# Fitting a minibinder to a strand edge and helix of a Nudix hydrolase

A tyrosine stands out from a helix of the target, a Nudix hydrolase domain-containing protein from Bacillaceae, offering both a ring to lean on and a hydroxyl for hydrogen bonding. Nearby lie a phenylalanine and the open edge of a beta strand.

The target sequence is: MKEYVVGLIFDNNMEHVLMLKRAKEPYGDLYNGVGGKIEPTESPKEAMIRETEEEIGLTPEFFTKTNHLLSLTLPTSVQLEVFYSILNVDKETLIFEKETREGILEWLSIKEDNLLDASNSLIAGDGNIAYFTQFALNLENK

The starting minibinder, 66 residues long, is: MELTFYRDAEGRLGIALRPHYPIEGEPMLSVLLEYVERVRAAHPDASGLMRRVVARLRRERERARR

The two are predicted to dock like this:
């Protein structure tokens, strides 16, 4: 059974999510969370931390928390371990490469970029990310 | 929380839900209900078992609204 992690990285006031606009199919030109396959020797949290460092260059000390949100088996039988992280500093103070091997990193505004709209055609995941974002906001009382 | 969409012996879509933390408050239950209903609507072969989970969540939301 193949298992994946996906992470939602929020700025310190949870008004924006750091998204990866994938360069390659199957999600070309769509925004997705950070993530990838869980390796056989990793816990889901270890995989989430590794993928975040590999794709963004951020290690755990940049976050006040990295929490497991849910374990989800999709109707396609894909297993997802969903996490969210919250920055411990203002996102404007971060210096990191926006262009990566996997695509382009962009901060999307939850409100202005309609991240809570499950029909948003710019967001990968068939609307799932909108619900993951809402779950995380509710857990944090936002 | 663990949320599992699975196929029963007849190929129909079912759901199992196991919270790892309390699902408290009407806003959280409402989002979860909307998500489950969206998945069910996209799968005409959804089983009656999904209806039971939806009914349970609706009852819990009604309790939380008071």
């Amino acid at each position: 059974m193949k298992e994946y992690v996906v992470g939602l990285i929020f700025d310190n006031n949870m008004e924006h999510v750091l998204m990866l606009k994938r360069a390659k199919e199957p999600y070309g030109d769509l925004y997705n969370g950070v993530g990838g396959k869980i390796e056989p020797t990793e816990s889901p949290k270890e995989a989430m931390i590794r993928e975040t460092e590999e794709e963004i260059g951020l290690t755990p000390e940049f976050f006040t928390k990295t929490n497991h949100l849910l374990s989800l088996t999709l109707p396609t039988s894909v297993q997802l371990e969903v996490f969210y992280s919250i920055l411990n500093v203002d996102k404007e103070t971060l210096i990191f490469e926006k262009e990566t091997r996997e695509g382009i990193l962009e901060w999307l505004s939850i409100k202005e970029d309609n991240l809570l709209d499950a029909s948003n055609s710019l967001i990968a995941g068939d609307g799932n990310i909108a619900y993951f974002t809402q779950f995380a906001l509710n857990l944090e009382n936002k | 929380m663990e949320l599992t969409f699975y196929r029963d012996a007849e190929g129909r879509l079912g759901i199992a839900l196991r919270p790892h933390y309390p699902i408290e408050g009407e806003p959280m239950l409402s989002v979860l209900l909307e998500y489950v209903e969206r998945v069910r609507a996209a799968h005409p072969d959804a089983s009656g078992l999904m209806r039971r989970v939806v009914a349970r969540l609706r009852r819990e939301r009604e309790r939380a609204r008071r």

Nothing here comes from experiment: all structures and effects on binding are computational predictions.

That tyrosine is the target's Tyr131, and the phenylalanine is its Phe135. At the start, the binder's first helix lies across them, while its first strand pairs with the target's strand at Ser71 and Thr73. Below, residues numbered 68 or higher belong to the target, and the others to the binder. Each trial mutates the running best and is compared with it.

## In and around the binder's sheet

Is the predicted effect of I15L on affinity positive, negative, or null? Positive, and the mutation is carried forward. Neither isoleucine nor leucine at this second-strand position keeps a lasting contact with the target, so the contacts do not explain the gain. Leucine may simply fit the binder's own fold better.

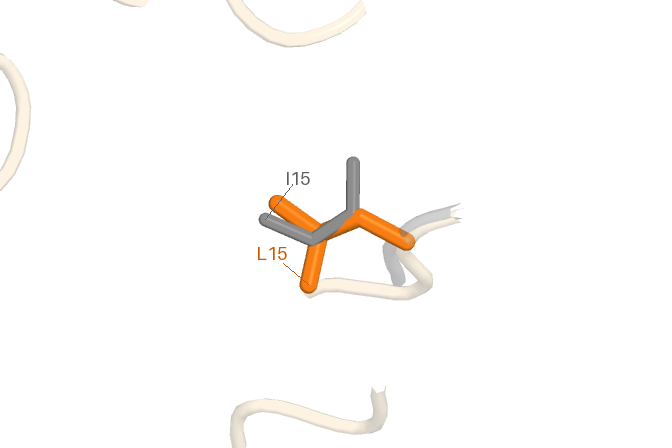
I15L is shown with the old side chain gray and the new one orange; target residues, blue in these close-ups, are too distant to appear here. Each close-up shows one of several predicted models, with close polar atoms joined by dashes; the description keeps to bonds found in a majority of the models.

If we introduce H43N, should we expect the binder to improve? No, expect no meaningful change, so the running best stays. The binder's loop residue His43 rests against the target's Pro75, which asparagine only grazes. This contact seems to contribute little.

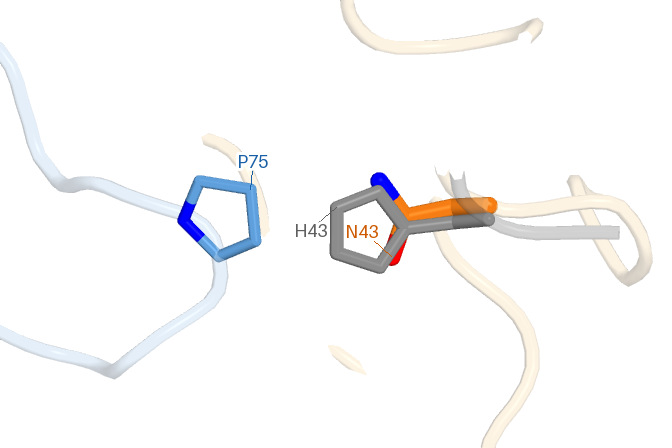
H43N is shown beside the target's Pro75.

Should I prioritize F5Q when choosing which binders to make? No, deprioritize it; predicted binding falls. Phe5, on the first strand, lies against the target's Leu72, Thr73 and Pro75 and pairs its backbone with Thr73. Glutamine holds none of these contacts. The binder shifts, Met1 lets go, and Ala16 and Arg18 pair with the target's strand instead. The nonpolar ring probably helps hold the first strand in place.

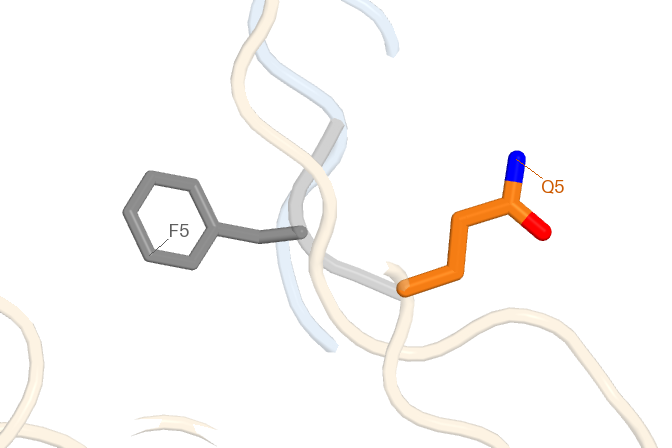
F5Q is shown with the old binder laid onto the new pose and no target residue in range.

True or false: relative to the running best, E2N would favor binding. False; modelled binding is essentially unaffected, and Glu2 stays. Both glutamate and asparagine merely brush the target's Ser71, suggesting that this first-strand position has little need of its charge.

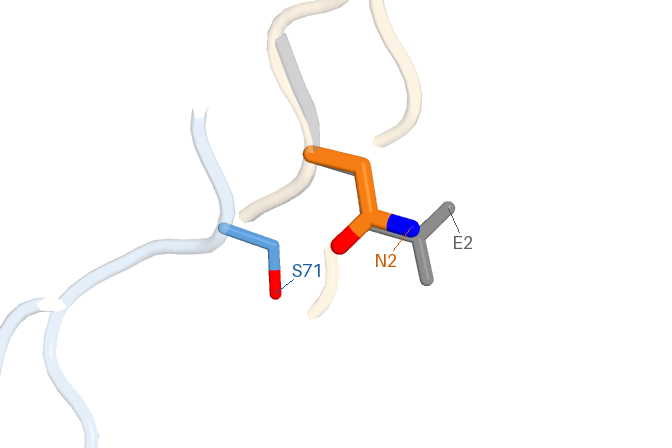
E2N is shown beside the target's Ser71.

## The helix facing the target's Tyr131 and Phe135

Does Y35S have a positive, negative, or null effect on predicted affinity? Strongly negative. The binder's Tyr35 sits against the target's Asn128 and Tyr131 and hydrogen-bonds to Asn128. With serine, the binder cannot be placed reliably. Serine also has a hydroxyl, but it is presumably too short to reach the same partner or fill the ring's space.

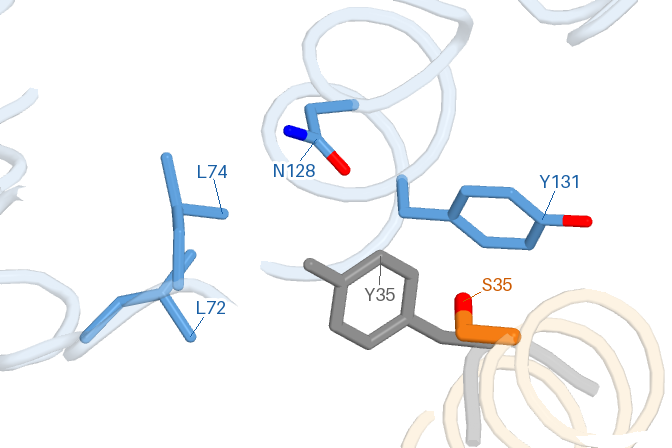
Y35S is laid onto the earlier design's pose, among the target's Leu72, Leu74, Asn128 and Tyr131.

Should we expect an improvement from E34W? No, expect a large decline. The binder's Glu34 leans on the target's Tyr131 and hydrogen-bonds to it, whereas tryptophan leaves Tyr131 and meets Ala118. A likely reading is that the bulky indole fits poorly where the helices meet.

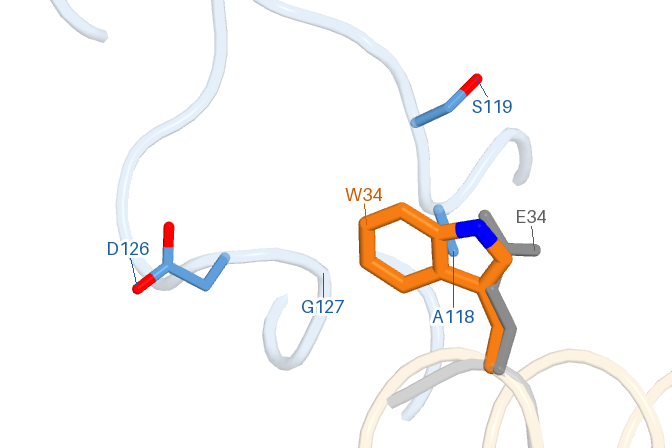
E34W is shown with the old binder laid onto the new pose, near the target's Ala118, Ser119, Asp126 and Gly127.

Does V31T deserve priority among binders to make? Yes; predicted binding rises, and it joins I15L in the running best. Threonine has nearly the shape of valine and keeps its contacts with the target's Gln134 and Phe135, while adding a hydrogen bond to Asn138. The backbone of the binder's Pro27 now bonds to Asn138 too, and Glu2 settles against Ser71. The benefit plausibly comes from engaging a polar neighbor without sacrificing packing.

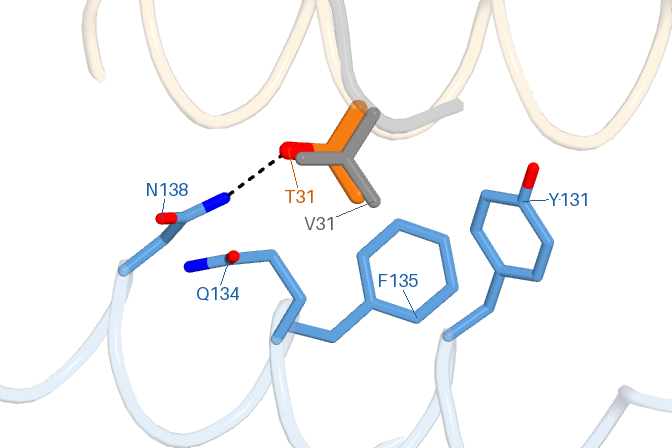
V31T is shown with the target's Tyr131, Gln134, Phe135 and Asn138.

## The strand pairing and its neighbors

True or false: L3Q would favor binding to the target. False; it is predicted to disfavor binding greatly. The binder's Leu3 touches the target's Leu72 while its backbone pairs with Ser71 and Thr73. Glutamine loses all of this, and the binder again slips so that Ala16 and Arg18 take over the pairing. Backbone hydrogen bonds here appear to need support from a nonpolar side chain.

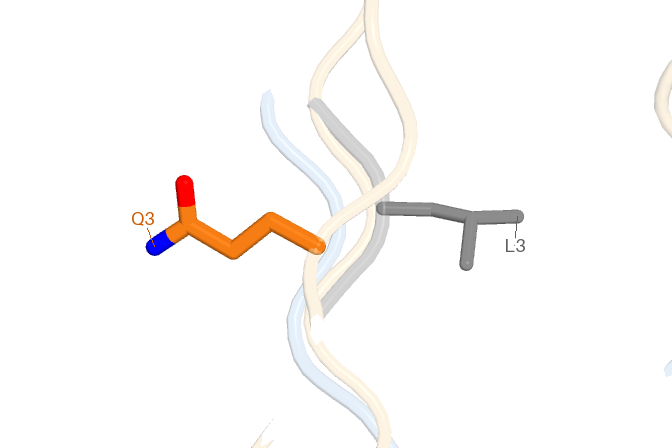
L3Q is shown with the old binder laid onto the new pose and no target residue near enough to draw.

Is the combined effect of E2W, F5W and R38L positive, negative, or null? Negative, with a large predicted loss. In the running best, Glu2 touches Ser71, Phe5 covers Leu72 through Pro75, and Arg38 on the helix hydrogen-bonds to the backbones of Ala118 and Asp126. The variant has no trustworthy bound arrangement. Tryptophan could crowd the strand, and leucine's side chain cannot donate hydrogen bonds, but the trial does not separate these causes.

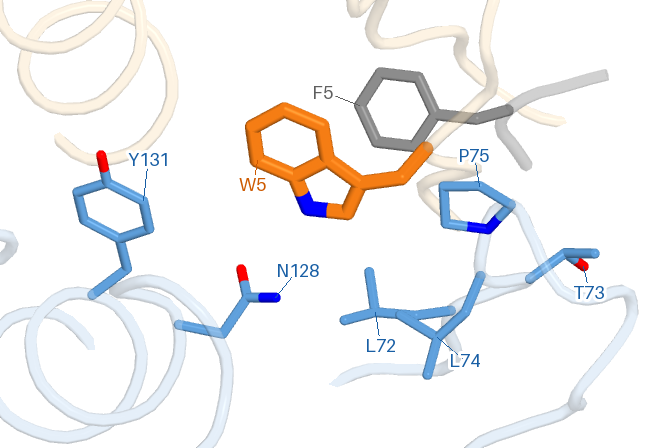
F5W is shown with the target's Leu72, Thr73, Leu74, Pro75, Asn128 and Tyr131.

If we introduce E34D, should the binder improve? No, expect much the same result, so Glu34 remains. In the current running best, Glu34 touches the target's Tyr131 without a hydrogen bond, and the shorter aspartate does likewise. Glutamate's extra reach seems unnecessary.

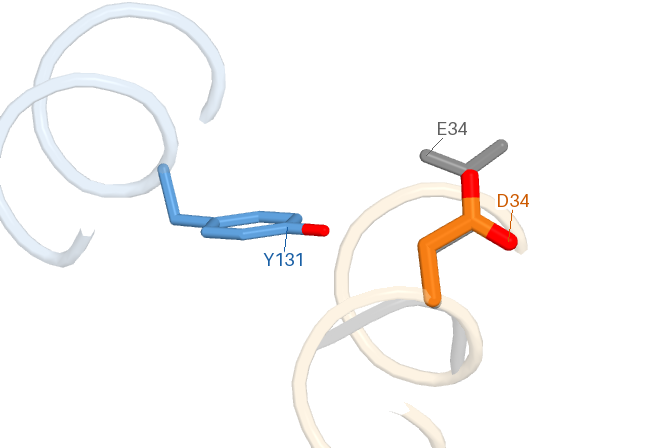
E34D is shown beside the target's Tyr131.

Should I prioritize L13R? No; computed binding falls. Leu13, on the binder's second strand, rests on the target's Pro75, whereas arginine only skims Thr73. The pairing once more passes to Ala16 and Arg18, and Met1 and Glu2 lose their hold. A long, charged side chain is probably a poor partner for the nonpolar proline ring.

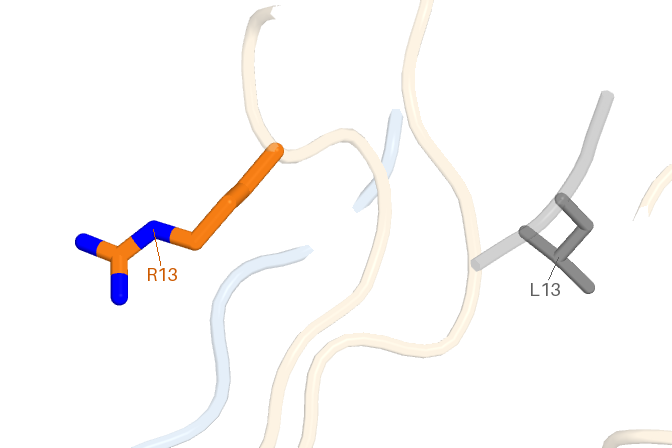
L13R is shown with the old binder laid onto the new pose and no target residue in range.

True or false: L3G, Y21Q and V39I together would favor binding. False; they are expected to disfavor it. Glycine loses Leu3's strand pairing and its contact with the target's Leu72. Loop position 21 has no stable contact before or after, and helix position 39 gives up a faint touch on Pro75. Given L3Q, the loss of Leu3 is the leading suspect, although it is not isolated here.

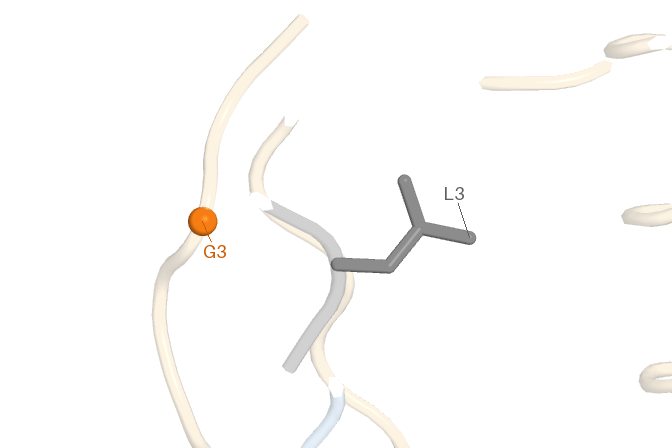
L3G is shown with the old binder laid onto the new pose and no target residue close by.

Are F5V, L13I and L32I together positive, negative, or null for predicted affinity? Negative, by a wide margin. Val5 keeps the backbone bond to the target's Thr73 and still meets Pro75, but no longer reaches Leu72 or Leu74. Ile13 scarcely reaches Pro75, and His43 leaves it, while Ile32 still contacts Phe135. All the new residues are nonpolar, so size and shape evidently matter too, though no single mutation can be blamed.

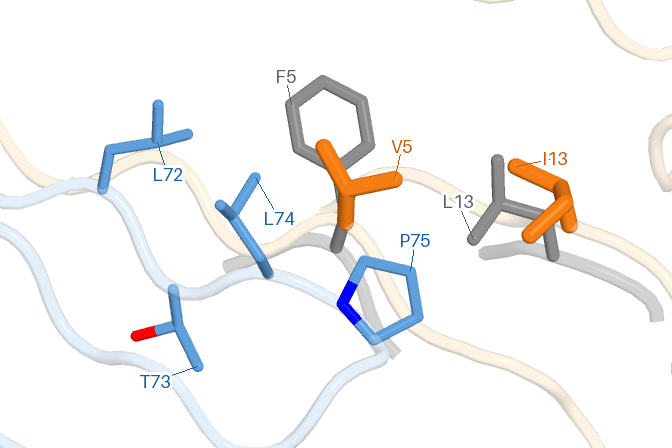
F5V and L13I are shown with the target's Leu72, Thr73, Leu74 and Pro75.

Would we expect F5I, L13Y and R38K to improve the binder? No, expect a steep decline. Ile5 loses the contacts of Phe5, while Tyr13 stays on the target's Pro75. Lys38 keeps the bond to Asp126's backbone and the contact with Tyr131, but leaves Ala118 and touches Gly127. Losing the phenyl ring is a plausible cause, in keeping with F5Q, but the other mutations may contribute.

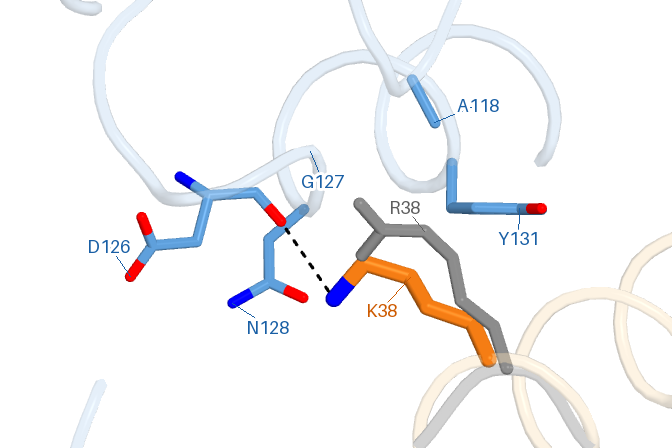
R38K is shown with the target's Ala118, Asp126, Gly127, Asn128 and Tyr131.

Should a binder with M1W, E2H and F5Y be a priority? No; predicted binding falls sharply. Yet the strand pairing survives: Trp1 keeps the target's Leu70 and adds Phe135, and His2 still meets Ser71. Tyr5 retains Leu72 and Pro75 but no longer presses against Thr73 or Leu74, and Arg38 loses its bond to Ala118. The added hydroxyl may be unwelcome on this largely nonpolar patch, but such modest changes do not fully explain the drop or single out a mutation.

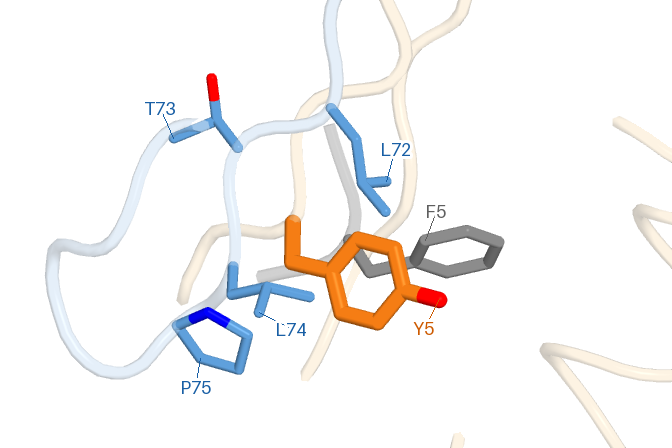
F5Y is shown with the target's Leu72, Thr73, Leu74 and Pro75.

## The binder's helices and the target's Asp126 loop

True or false: relative to the running best, Y35F would favor binding. False; modelled binding weakens. Phenylalanine keeps a ring against the target's Tyr131 and also meets Leu72 and Phe135, but loses both the hydrogen bond and the packing with Asn128. Together with Y35S, this suggests that the site needs a hydroxyl held out at the end of a ring.

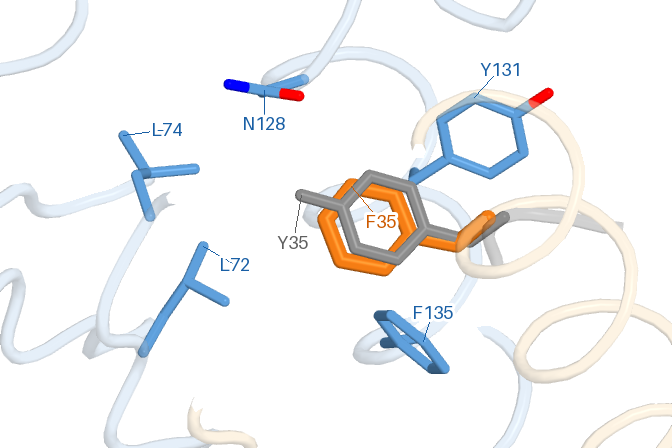
Y35F is shown with the target's Leu72, Leu74, Asn128, Tyr131 and Phe135.

Is the predicted effect of E24D, G25T and R38H positive, negative, or null? Positive, and all three enter the running best. Loop positions 24 and 25 have no lasting target contact before or after. His38 keeps the bond to Asp126's backbone and the contact with Tyr131, trading Ala118 for Gly127. Elsewhere, Met1 gains backbone pairing with Leu69, Leu3 meets Leu70, and Tyr21 meets Leu139. The compact histidine or the altered loop may seat the binder better, but the credit belongs to the set.

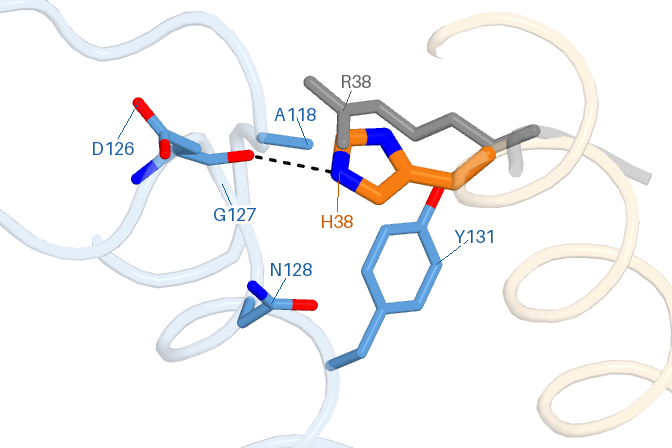
R38H is shown with the target's Ala118, Asp126, Gly127, Asn128 and Tyr131.

If we introduce E34G, should we expect a better binder? No, expect no real change, and the mutation is not kept. Glycine replaces packing against the target's Tyr131 with a hydrogen bond from its own backbone, and the binder's Met28 gains contact with Asn138. With aspartate and glycine tolerated and tryptophan not, avoiding bulk seems to matter more here than charge.

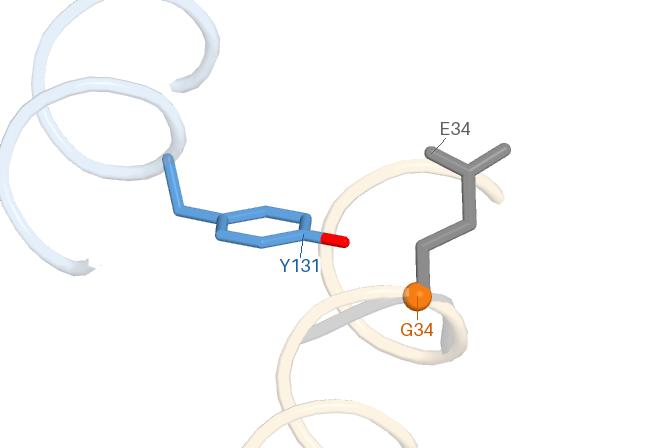
E34G is shown beside the target's Tyr131.

Is there a reason to prioritize E60A? No particular reason; predicted binding is about the same, and Glu60 stays. This position lies on the binder's second helix, where neither glutamate nor alanine engages the target in any sustained way.

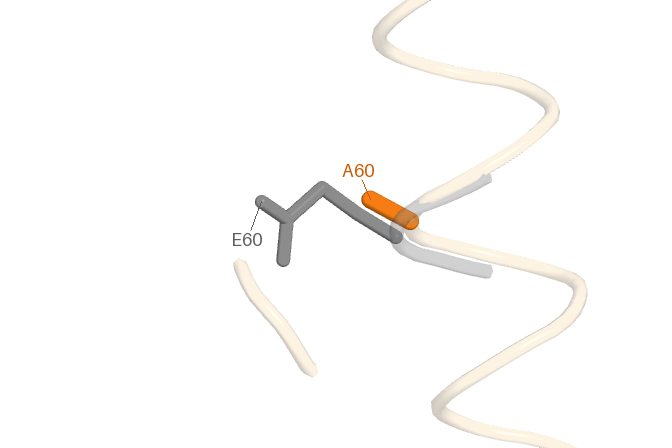
E60A is shown with no target residue near enough to draw.

## The whole interface

The best design overall carries I15L, E24D, G25T, V31T and R38H. It is predicted to bind far better than the starting design, and its interface is modelled with confidence.

Its sequence is: MELTFYRDAEGRLGLALRPHYPIDTEPMLSTLLEYVEHVRAAHPDASGLMRRVVARLRRERERARR

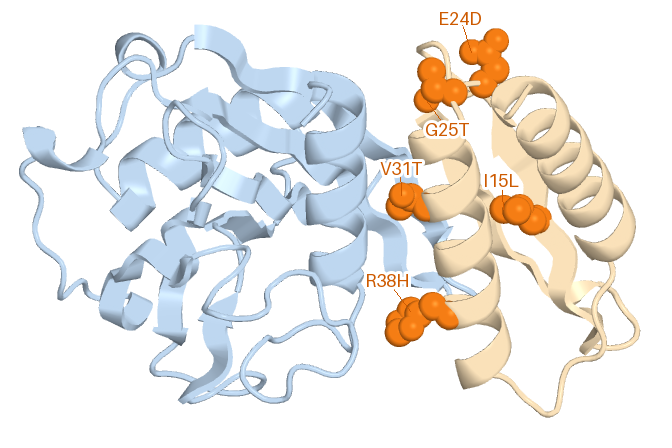
The final complex is shown with the target pale blue, the binder pale orange, and the side chains that differ from the start as orange spheres.

What does this target want from a binder? Along its strand edge, the predictions favor backbone pairing with Leu69, Ser71 and Thr73, supported by well-fitted nonpolar side chains. The binder's Leu3 belongs against Leu70 and Leu72, Phe5 across Leu72, Leu74 and Pro75, and Leu13 on Pro75. Glutamine at position 3 or 5, or arginine at 13, displaces the modelled pairing. Every variant lacking Phe5 fares worse, though most carry other mutations too.

Along the target's helix, the predictions favor side chains that both pack and hydrogen-bond: the binder's Tyr35 for Asn128 and Tyr131, and its Thr31 for Gln134, Phe135 and Asn138. Nonpolar Met28 and Leu32 cover Phe135. At position 38, the favored design has a histidine bonded to Asp126's backbone, although its benefit is seen only alongside the loop mutations. The predictions argue against removing either the ring or the hydroxyl of Tyr35, and against a side chain as bulky as tryptophan at 34. They leave room for smaller residues at 34, and for the single mutations tried at 2, 43 and 60.